Client: My starting design is a nanobody against a bacterial DUF6883 domain-containing protein.

The target sequence is: MKIPNANKAVIDSEKLHNYILSPVHPVGRFKAAFFKKLGYSTNNWKVLEQDLRNQILSQNVNEVKLTRYGRKFIIKGFLRGPPKKTVQIVTVWAIIKGENIPRFITAYPGE

The nanobody sequence is: EVQLVESGGGLVQAGGSLRLSCVASGIDSVLKHMAWYRQPPGNERDWVATIFRRKISYADSVKGRFTVSRDNAKNTLYLQMNSLEPEDTATYYCWDDGDDIWGQGTLVTVSS

Predicted complex (target, then binder):
């Protein structure tokens, strides 16, 4: 199963720039260190956005959980970064009840 | 419903100890990536500690005095606070990465 409306997904630029890729965020810095090894930083956060759209959202959903706010989708997939290095990541997406558009929640290393 | 509930706050004298709890409900894979924050009266929310998979890190101001632990069977994250100082007075919050949610907070007051 693919995530619904993948082509309309919302990925908040501030979440990528100020959290996922931020070397100074007290939680996000662990994620930023991981993504830096793949060639992603605050300087090219848009490349990560496009790679999430093109490589991750096209993969099958591994788990769907019903929540009171809607549905949570977990996609455990392979991401190839700019230096052509491929690693497994986990991404979490939500479709809020009453909506039909996925929203990016978070990402982290697979294993 | 997914929610985080902090408890264990209260009034304590300087040098004392408290253990805060953050109970997660409605979350299947909680406790992997979480953090403790605190908001001192009249100030912005400050980072206290992070658990990220197997890694635990602390703000410099609490290192050696505060310890994070978790009990996966109870879906509970703990903050053991020892050698408390008046500057530790704050509302303490837990935060979860997987759902991007905060608890309601628990007040800790440290008197001199």
């Amino acid at each position: 199963m693919k995530i619904p409306n993948a082509n309309k997904a919302v990925i908040d630029s501030e979440k990528l720039h100020n959290y996922i890729l931020s070397p100074v965020h007290p939680v996000g810095r662990f994620k930023a260190a991981f993504f830096k090894k793949l060639g992603y930083s605050t300087n090219n956060w848009k490349v990560l956005e496009q790679d999430l759209r093109n490589q991750i959202l096209s993969q099958n959903v591994n788990e769907v959980k019903l929540t009171r706010y809607g549905r949570k989708f977990i996609i455990k997939g392979f991401l190839r970064g700019p230096p052509k290095k491929t690693v497994q990541i986990v991404t979490v997406w939500a479709i809020i009840k009453g909506e039909n558009i996925p929203r990016f929640i978070t990402a982290y290393p697979g294993e | 419903e997914v929610q985080l509930v902090e408890s264990g706050g209260g009034l304590v004298q300087a040098g004392g100890s408290l253990r805060l709890s953050c109970v997660a409900s409605g979350i299947d894979s909680v406790l992997k990536h979480m953090a403790w924050y605190r908001q001192p009266p009249g100030n912005e929310r400050d980072w206290v500690a992070t658990i990220f998979r197997r890694k635990i890190s602390y703000a410099d101001s609490v290192k050696g005095r505060f310890t994070v632990s978790r009990d996966n069977a109870k879906n509970t994250l703990y903050l053991q606070m020892n050698s408390l100082e008046p500057e530790d007075t704050a509302t303490y919050y837990c935060w979860d990465d997987g759902d991007d949610i905060w608890g309601q907070g628990t007040l800790v007051t440290v008197s001199s």

How does it sit?

Consultant: Every structure and binding outcome here is computed, not measured. Numbering runs sequentially along each chain, without an antibody scheme. The binder's CDR2 lies against the target's Pro26, Val27, Arg29 and Phe30, a mostly helical stretch. In CDR3, Trp95 rests on target Tyr19 and Val27, while Asp97, Asp99 and Asp100 pair with target Lys31, Lys72 and Lys15, respectively. CDR1 reaches target Lys65 and Tyr108. Each variant is compared with the parent, the best design so far.

Client: What does p.Asp97Ile do in CDR3?

Consultant: Predicted affinity is far lower. Besides its salt bridge to target Lys31, Asp97 hydrogen-bonds to target Tyr19 and Thr106. Isoleucine's hydrocarbon side chain can do neither, which probably explains why the model cannot place this variant reliably. The parent stays.

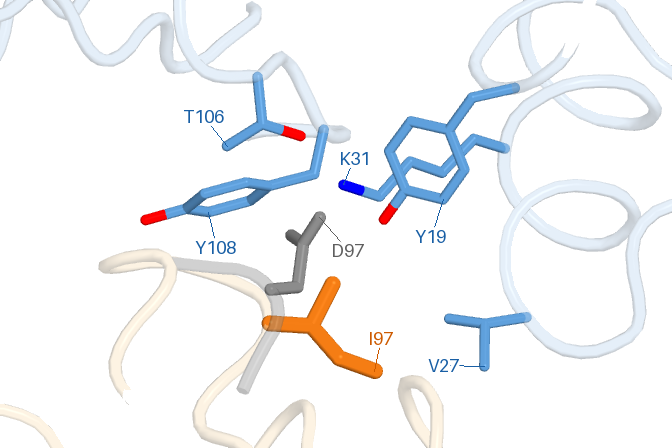
Binder p.Asp97Ile near target Tyr19, Lys31 and Thr106, with the old side chain gray, the new one orange and target residues blue. Throughout, dashed lines are the polar contacts of just the one model drawn; the description keeps to bonds found in a majority of the models.

Client: What about p.Ser29Gly in CDR1 with p.Asp99Tyr in CDR3?

Consultant: Predicted binding is essentially unchanged, so neither is kept. Ser29 only grazes the target. Tyr99 gives up the aspartate's salt bridge to target Lys72 and hydrogen bond to target Tyr69, but leans on target Lys65 and bonds to Lys72 through its backbone. Binder Val2 and Gly26 also gain contacts, perhaps offsetting the losses, which include Asp100's salt bridge.

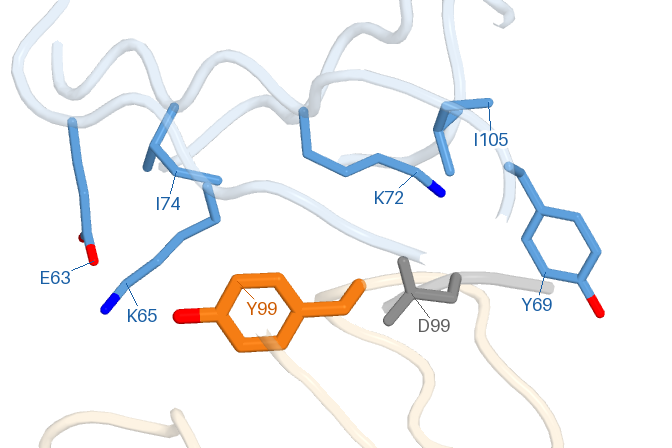
Binder p.Asp99Tyr with target Lys65, Tyr69 and Lys72.

Client: And p.Asp99Asn alone?

Consultant: This variant is predicted to bind more weakly and is dropped. Asn99 still touches target Lys72 and bonds to it through the backbone, but the salt bridge and the bond to target Tyr69 disappear. Unlike the tyrosine variant, it seems to gain too little in exchange.

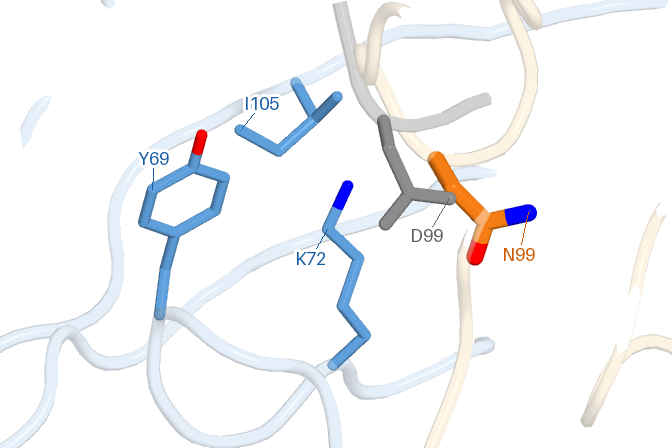
Binder p.Asp99Asn beside target Tyr69 and Lys72.

Client: How does p.Ser29Arg fare with p.Phe52Trp in CDR2?

Consultant: Computed binding stays about level. Trp52 keeps the phenylalanine's contacts with target Phe30 and Lys31 and extends to target Pro109, while binder Arg53 gains a salt bridge to target Glu111. However, Arg29 brings a positive charge near target Lys65. These effects may cancel, and the parent stands.

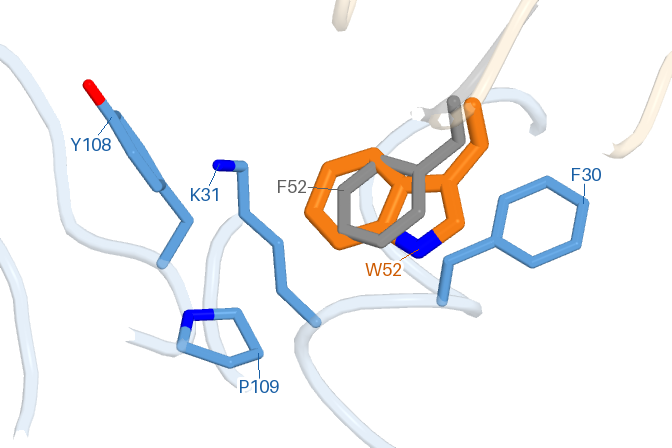
Binder p.Phe52Trp with target Phe30, Lys31 and Pro109.

Client: What happens with p.Ser57Pro in CDR2 and p.Gly98Glu in CDR3?

Consultant: Predicted binding is improved, making this the new parent. Pro57 trades the serine's hydrogen bond to target Arg29 for nonpolar contact with target Phe30. Where glycine only skims the target's strands, Glu98 forms a salt bridge with Lys72, touches Val92 and hydrogen-bonds to Tyr108. An acid plausibly suits this lysine-bearing surface, but neither replacement can be credited alone.

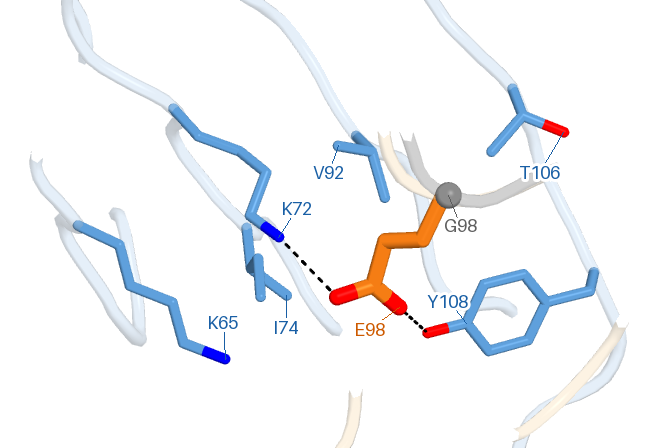
Binder p.Gly98Glu among target Lys72, Val92 and Tyr108.

Client: What about p.His33Leu in CDR1 with p.Glu98Ala?

Consultant: Computed binding goes down, and the parent is retained. Ala98 is too short and nonpolar to keep the glutamate's interactions. Leu33 touches target Val27 where histidine touches target Tyr108, and binder Thr50 loses its hold on target Pro26 and Val27. Either replacement could be responsible.

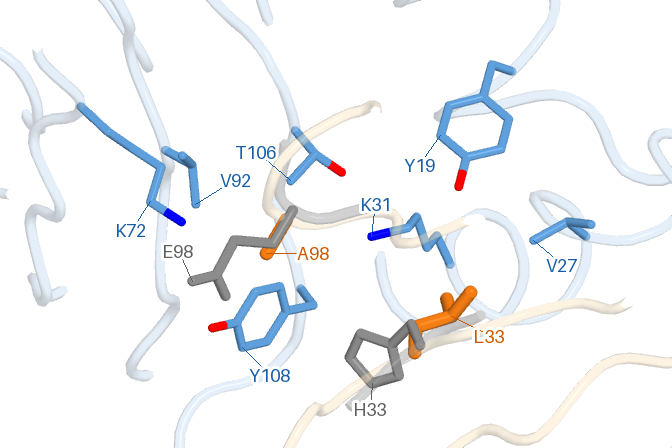
Binder p.Glu98Ala and p.His33Leu with target Val27, Lys72, Val92 and Tyr108.

Client: And p.Arg53Lys in CDR2 with p.Asp97Leu?

Consultant: The pair is much less likely to bind, by the model, and is discarded. No dependable arrangement emerges. In the parent, Arg53 hydrogen-bonds to the backbone of target Pro109, and Asp97 engages target Tyr19, Lys31 and Thr106. The isoleucine result makes Leu97 the likelier cause, though Lys53 may contribute.

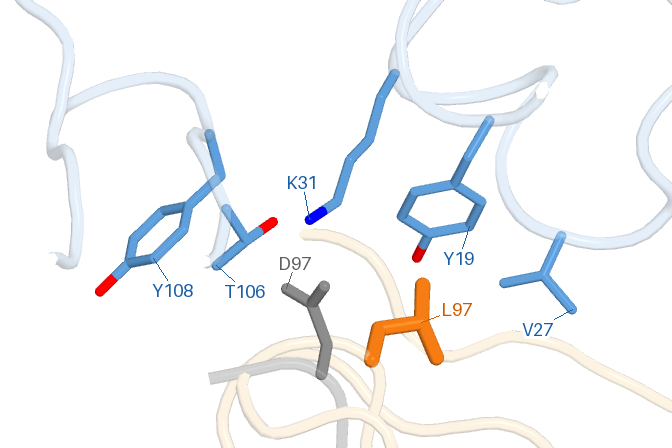
Binder p.Asp97Leu near target Tyr19, Lys31 and Thr106.

Client: What do p.Asp99Gly and p.Ile101Lys do, both in CDR3?

Consultant: Predicted binding is sharply reduced, so neither carries forward. Gly99 loses the aspartate's links to target Tyr69 and Lys72. Lys101 reaches Tyr69, whereas isoleucine makes no lasting contact. Removing an acid and adding a base probably suits this positively charged region poorly, and glycine may also loosen the loop.

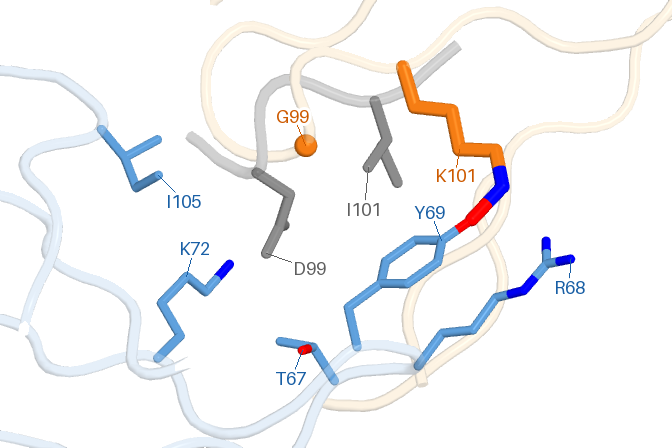
Binder p.Asp99Gly and p.Ile101Lys with target Arg68, Tyr69 and Lys72.

Client: How about p.Asp100Trp, also in CDR3?

Consultant: Predicted affinity is higher, and this becomes the parent. The salt bridge to target Lys15 gives way to an indole ring lying against both Lys15 and target Tyr19. Covering a lysine's hydrocarbon stem and an aromatic neighbor may be worth more than the charge pair. Binder His33 also shifts from target Tyr108 to Val27 and Lys31, hydrogen-bonding to the Val27 backbone.

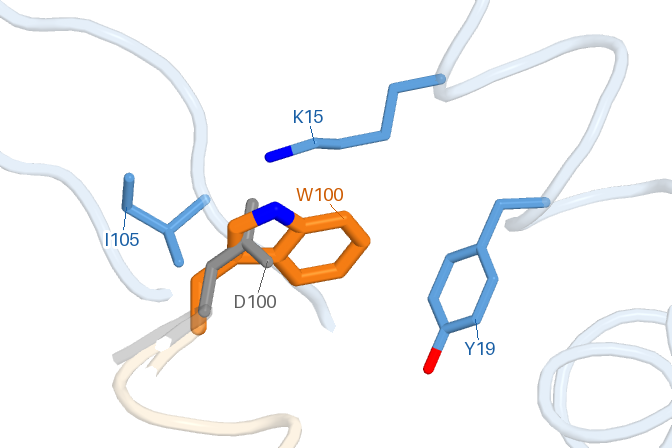
Binder p.Asp100Trp with target Lys15 and Tyr19.

Client: What comes of p.Ala35Ser in CDR1 with p.Ile101Leu?

Consultant: The variant is predicted to bind more weakly and is set aside. Ala35 sits against target Val27, which Ser35 hardly reaches, while Leu101 only brushes target Arg68. Binder His33 and Thr50 lose their hydrogen bonds to the target backbone, despite gains at binder Glu1 and Lys32. A hydroxyl may disturb the nonpolar patch around Val27, though the pair leaves that uncertain.

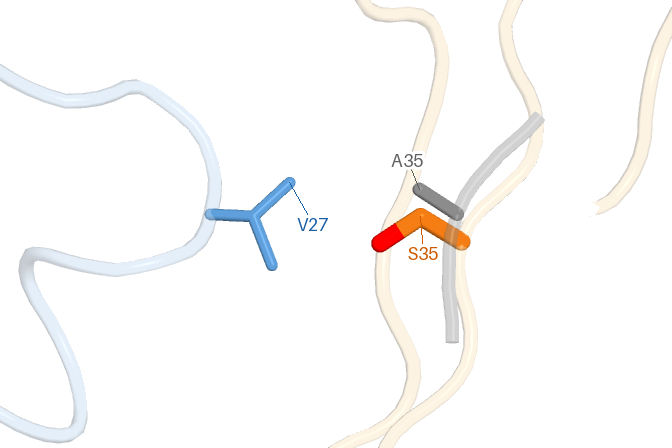
Binder p.Ala35Ser beside target Val27.

Client: And p.Asp28Ser in CDR1?

Consultant: Predicted affinity hardly moves, so Asp28 stays. Its initial salt bridge to target Lys65 is only a glancing contact in this parent, so there is probably little to lose. Serine likewise just skims target Lys65, Lys72 and Ile74.

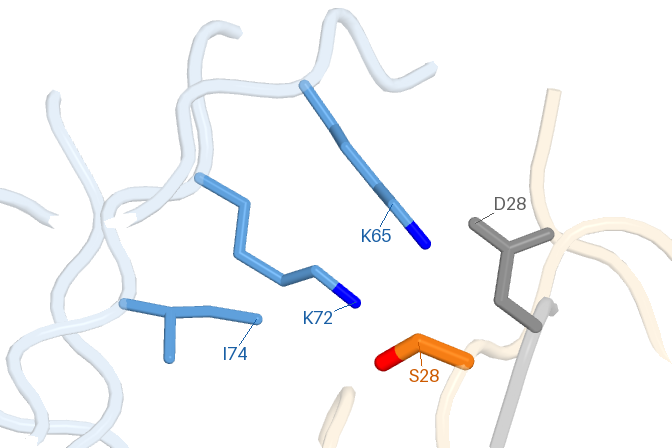
Binder p.Asp28Ser with target Lys65, Lys72 and Ile74.

Client: What does p.Glu98Ser do?

Consultant: Predicted binding is about the same, and Glu98 is retained. Serine gives up the salt bridge to target Lys72, the bond to target Tyr108 and close contact with target Val92. The contacts don't explain why that costs so little. It cautions against attributing either earlier paired result to position 98 alone.

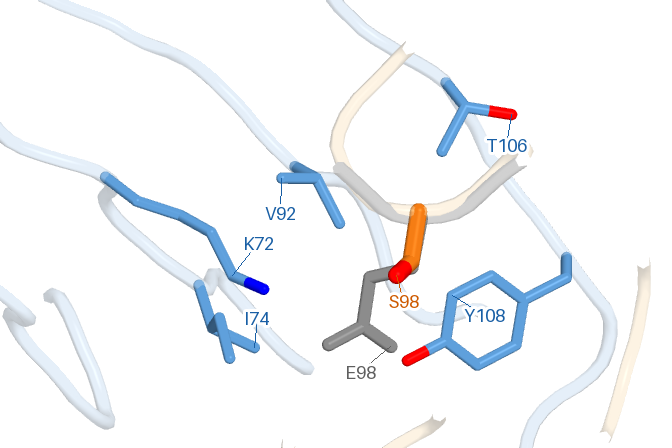
Binder p.Glu98Ser near target Lys72, Val92 and Tyr108.

Client: What about p.Asp97Gln?

Consultant: Computed binding goes down steeply, leaving the parent in place. Gln97 hydrogen-bonds to target Tyr19 and Lys31 and touches target Val27, but loses the salt bridge and the hold on target Thr106. Binder His33 swings back to target Tyr108. Together with isoleucine and leucine, this suggests that the site needs aspartate's charge, its short reach, or both.

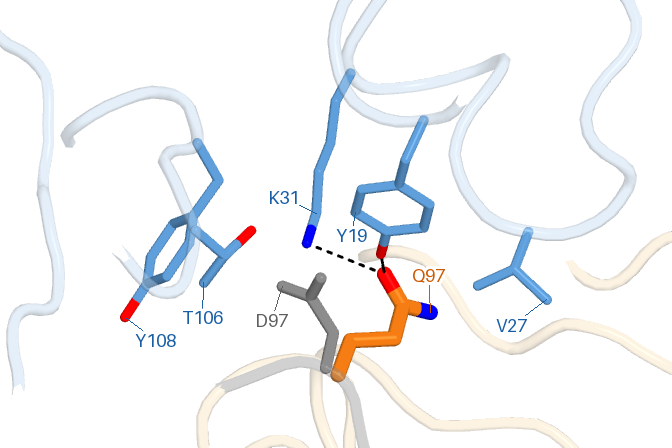
Binder p.Asp97Gln with target Tyr19, Val27, Lys31 and Thr106.

Client: How does p.Asp28Glu fare?

Consultant: Computed binding holds roughly steady, and the replacement is not adopted. The longer acid makes no persistent contact, even with target Lys65, which aspartate grazes. As with serine, the position appears peripheral.

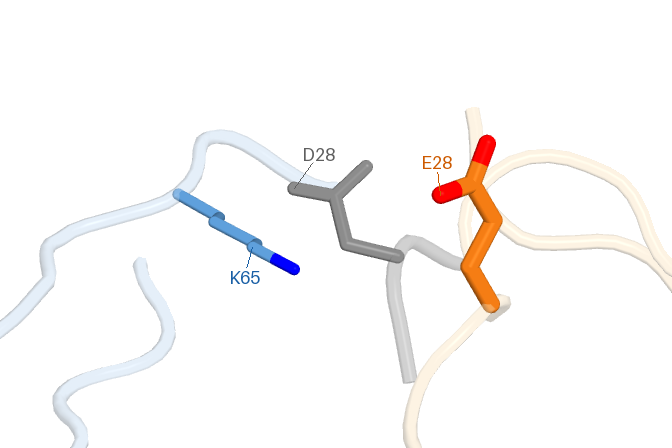
Binder p.Asp28Glu and target Lys65.

Client: And p.Phe52Ser?

Consultant: It is less likely to bind, by the model, so Phe52 stays. Serine loses the ring's contact with target Phe30, and binder His33 leaves target Val27 and Lys31 for Tyr108. Since the tryptophan variant holds level, a large aromatic side chain seems to suit this spot.

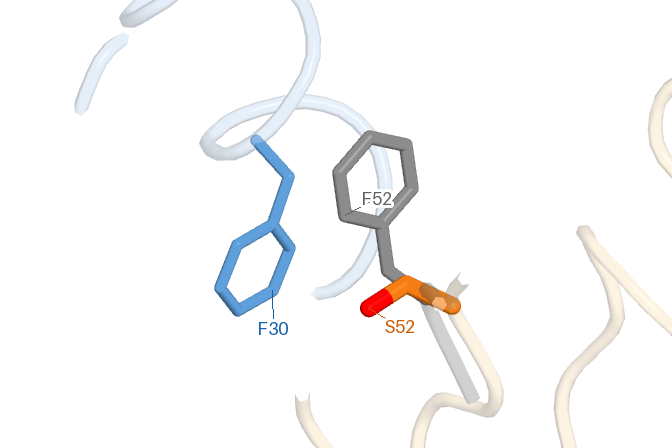
Binder p.Phe52Ser beside target Phe30.

Client: What happens with p.Lys32Ile in CDR1 and p.Pro57Ser?

Consultant: This variant is predicted to bind more tightly and becomes the parent. Ile32 settles against target Tyr108, which lysine hardly touches. Ser57 trades proline's contact with target Phe30 for the original hydrogen bond to target Arg29. Binder Glu1 also bonds to the backbone of target Arg68, and binder Phe52 reaches target Pro109. A nonpolar side chain plausibly suits the tyrosine ring, but the replacements' shares cannot be separated.

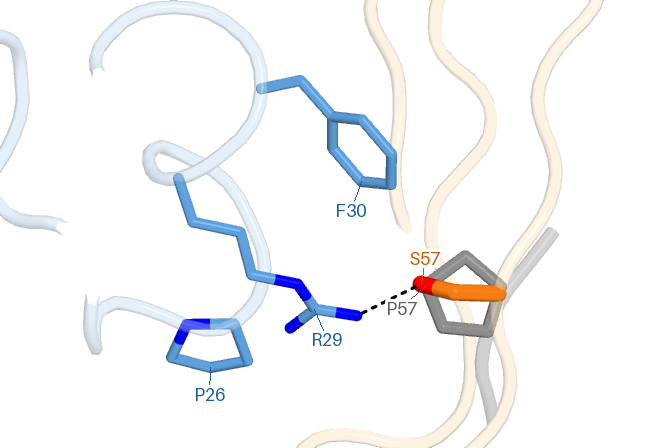
Binder p.Pro57Ser with target Pro26, Arg29 and Phe30.

Client: Which design is best overall?

Consultant: That last variant, which carries p.Lys32Ile, p.Gly98Glu and p.Asp100Trp, with position 57 back to serine. Its predicted affinity is far higher than the starting design's, and the model is confident about the interface.

Its sequence is: EVQLVESGGGLVQAGGSLRLSCVASGIDSVLIHMAWYRQPPGNERDWVATIFRRKISYADSVKGRFTVSRDNAKNTLYLQMNSLEPEDTATYYCWDDEDWIWGQGTLVTVSS

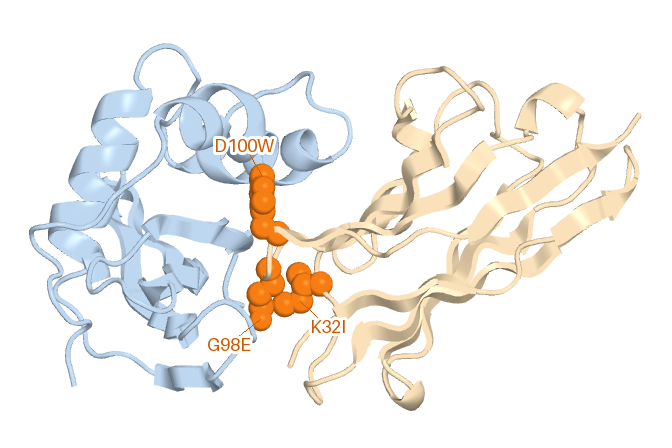
The whole final complex, with the target pale blue, the binder pale orange and side chains that differ from the start as orange spheres.

Client: So what does this target want from a binder?

Consultant: Above all, the predictions favor aspartate at binder position 97, engaging target Tyr19, Lys31 and Thr106. They also favor tryptophan at 100 against target Lys15 and Tyr19, and an aromatic ring at 52 against target Phe30. Asp99 suits target Tyr69 and Lys72, although tyrosine is tolerated there alongside p.Ser29Gly.

Binder His33, Ala35, Thr50 and Trp95 surround target Val27, and variants altering 33 or 35 have lower predicted affinity. Ile32 and Ser57 are favored as a pair. Position 98 accepts glutamate or serine, and 28 appears permissive.

The predictions argue against hydrophobic or neutral amide replacements at 97, asparagine at 99, a small polar residue at 52, and glycine at 99 combined with lysine at 101. Although the target's face is rich in lysines, the model favors well-placed acids combined with nonpolar contact over an acid for every lysine.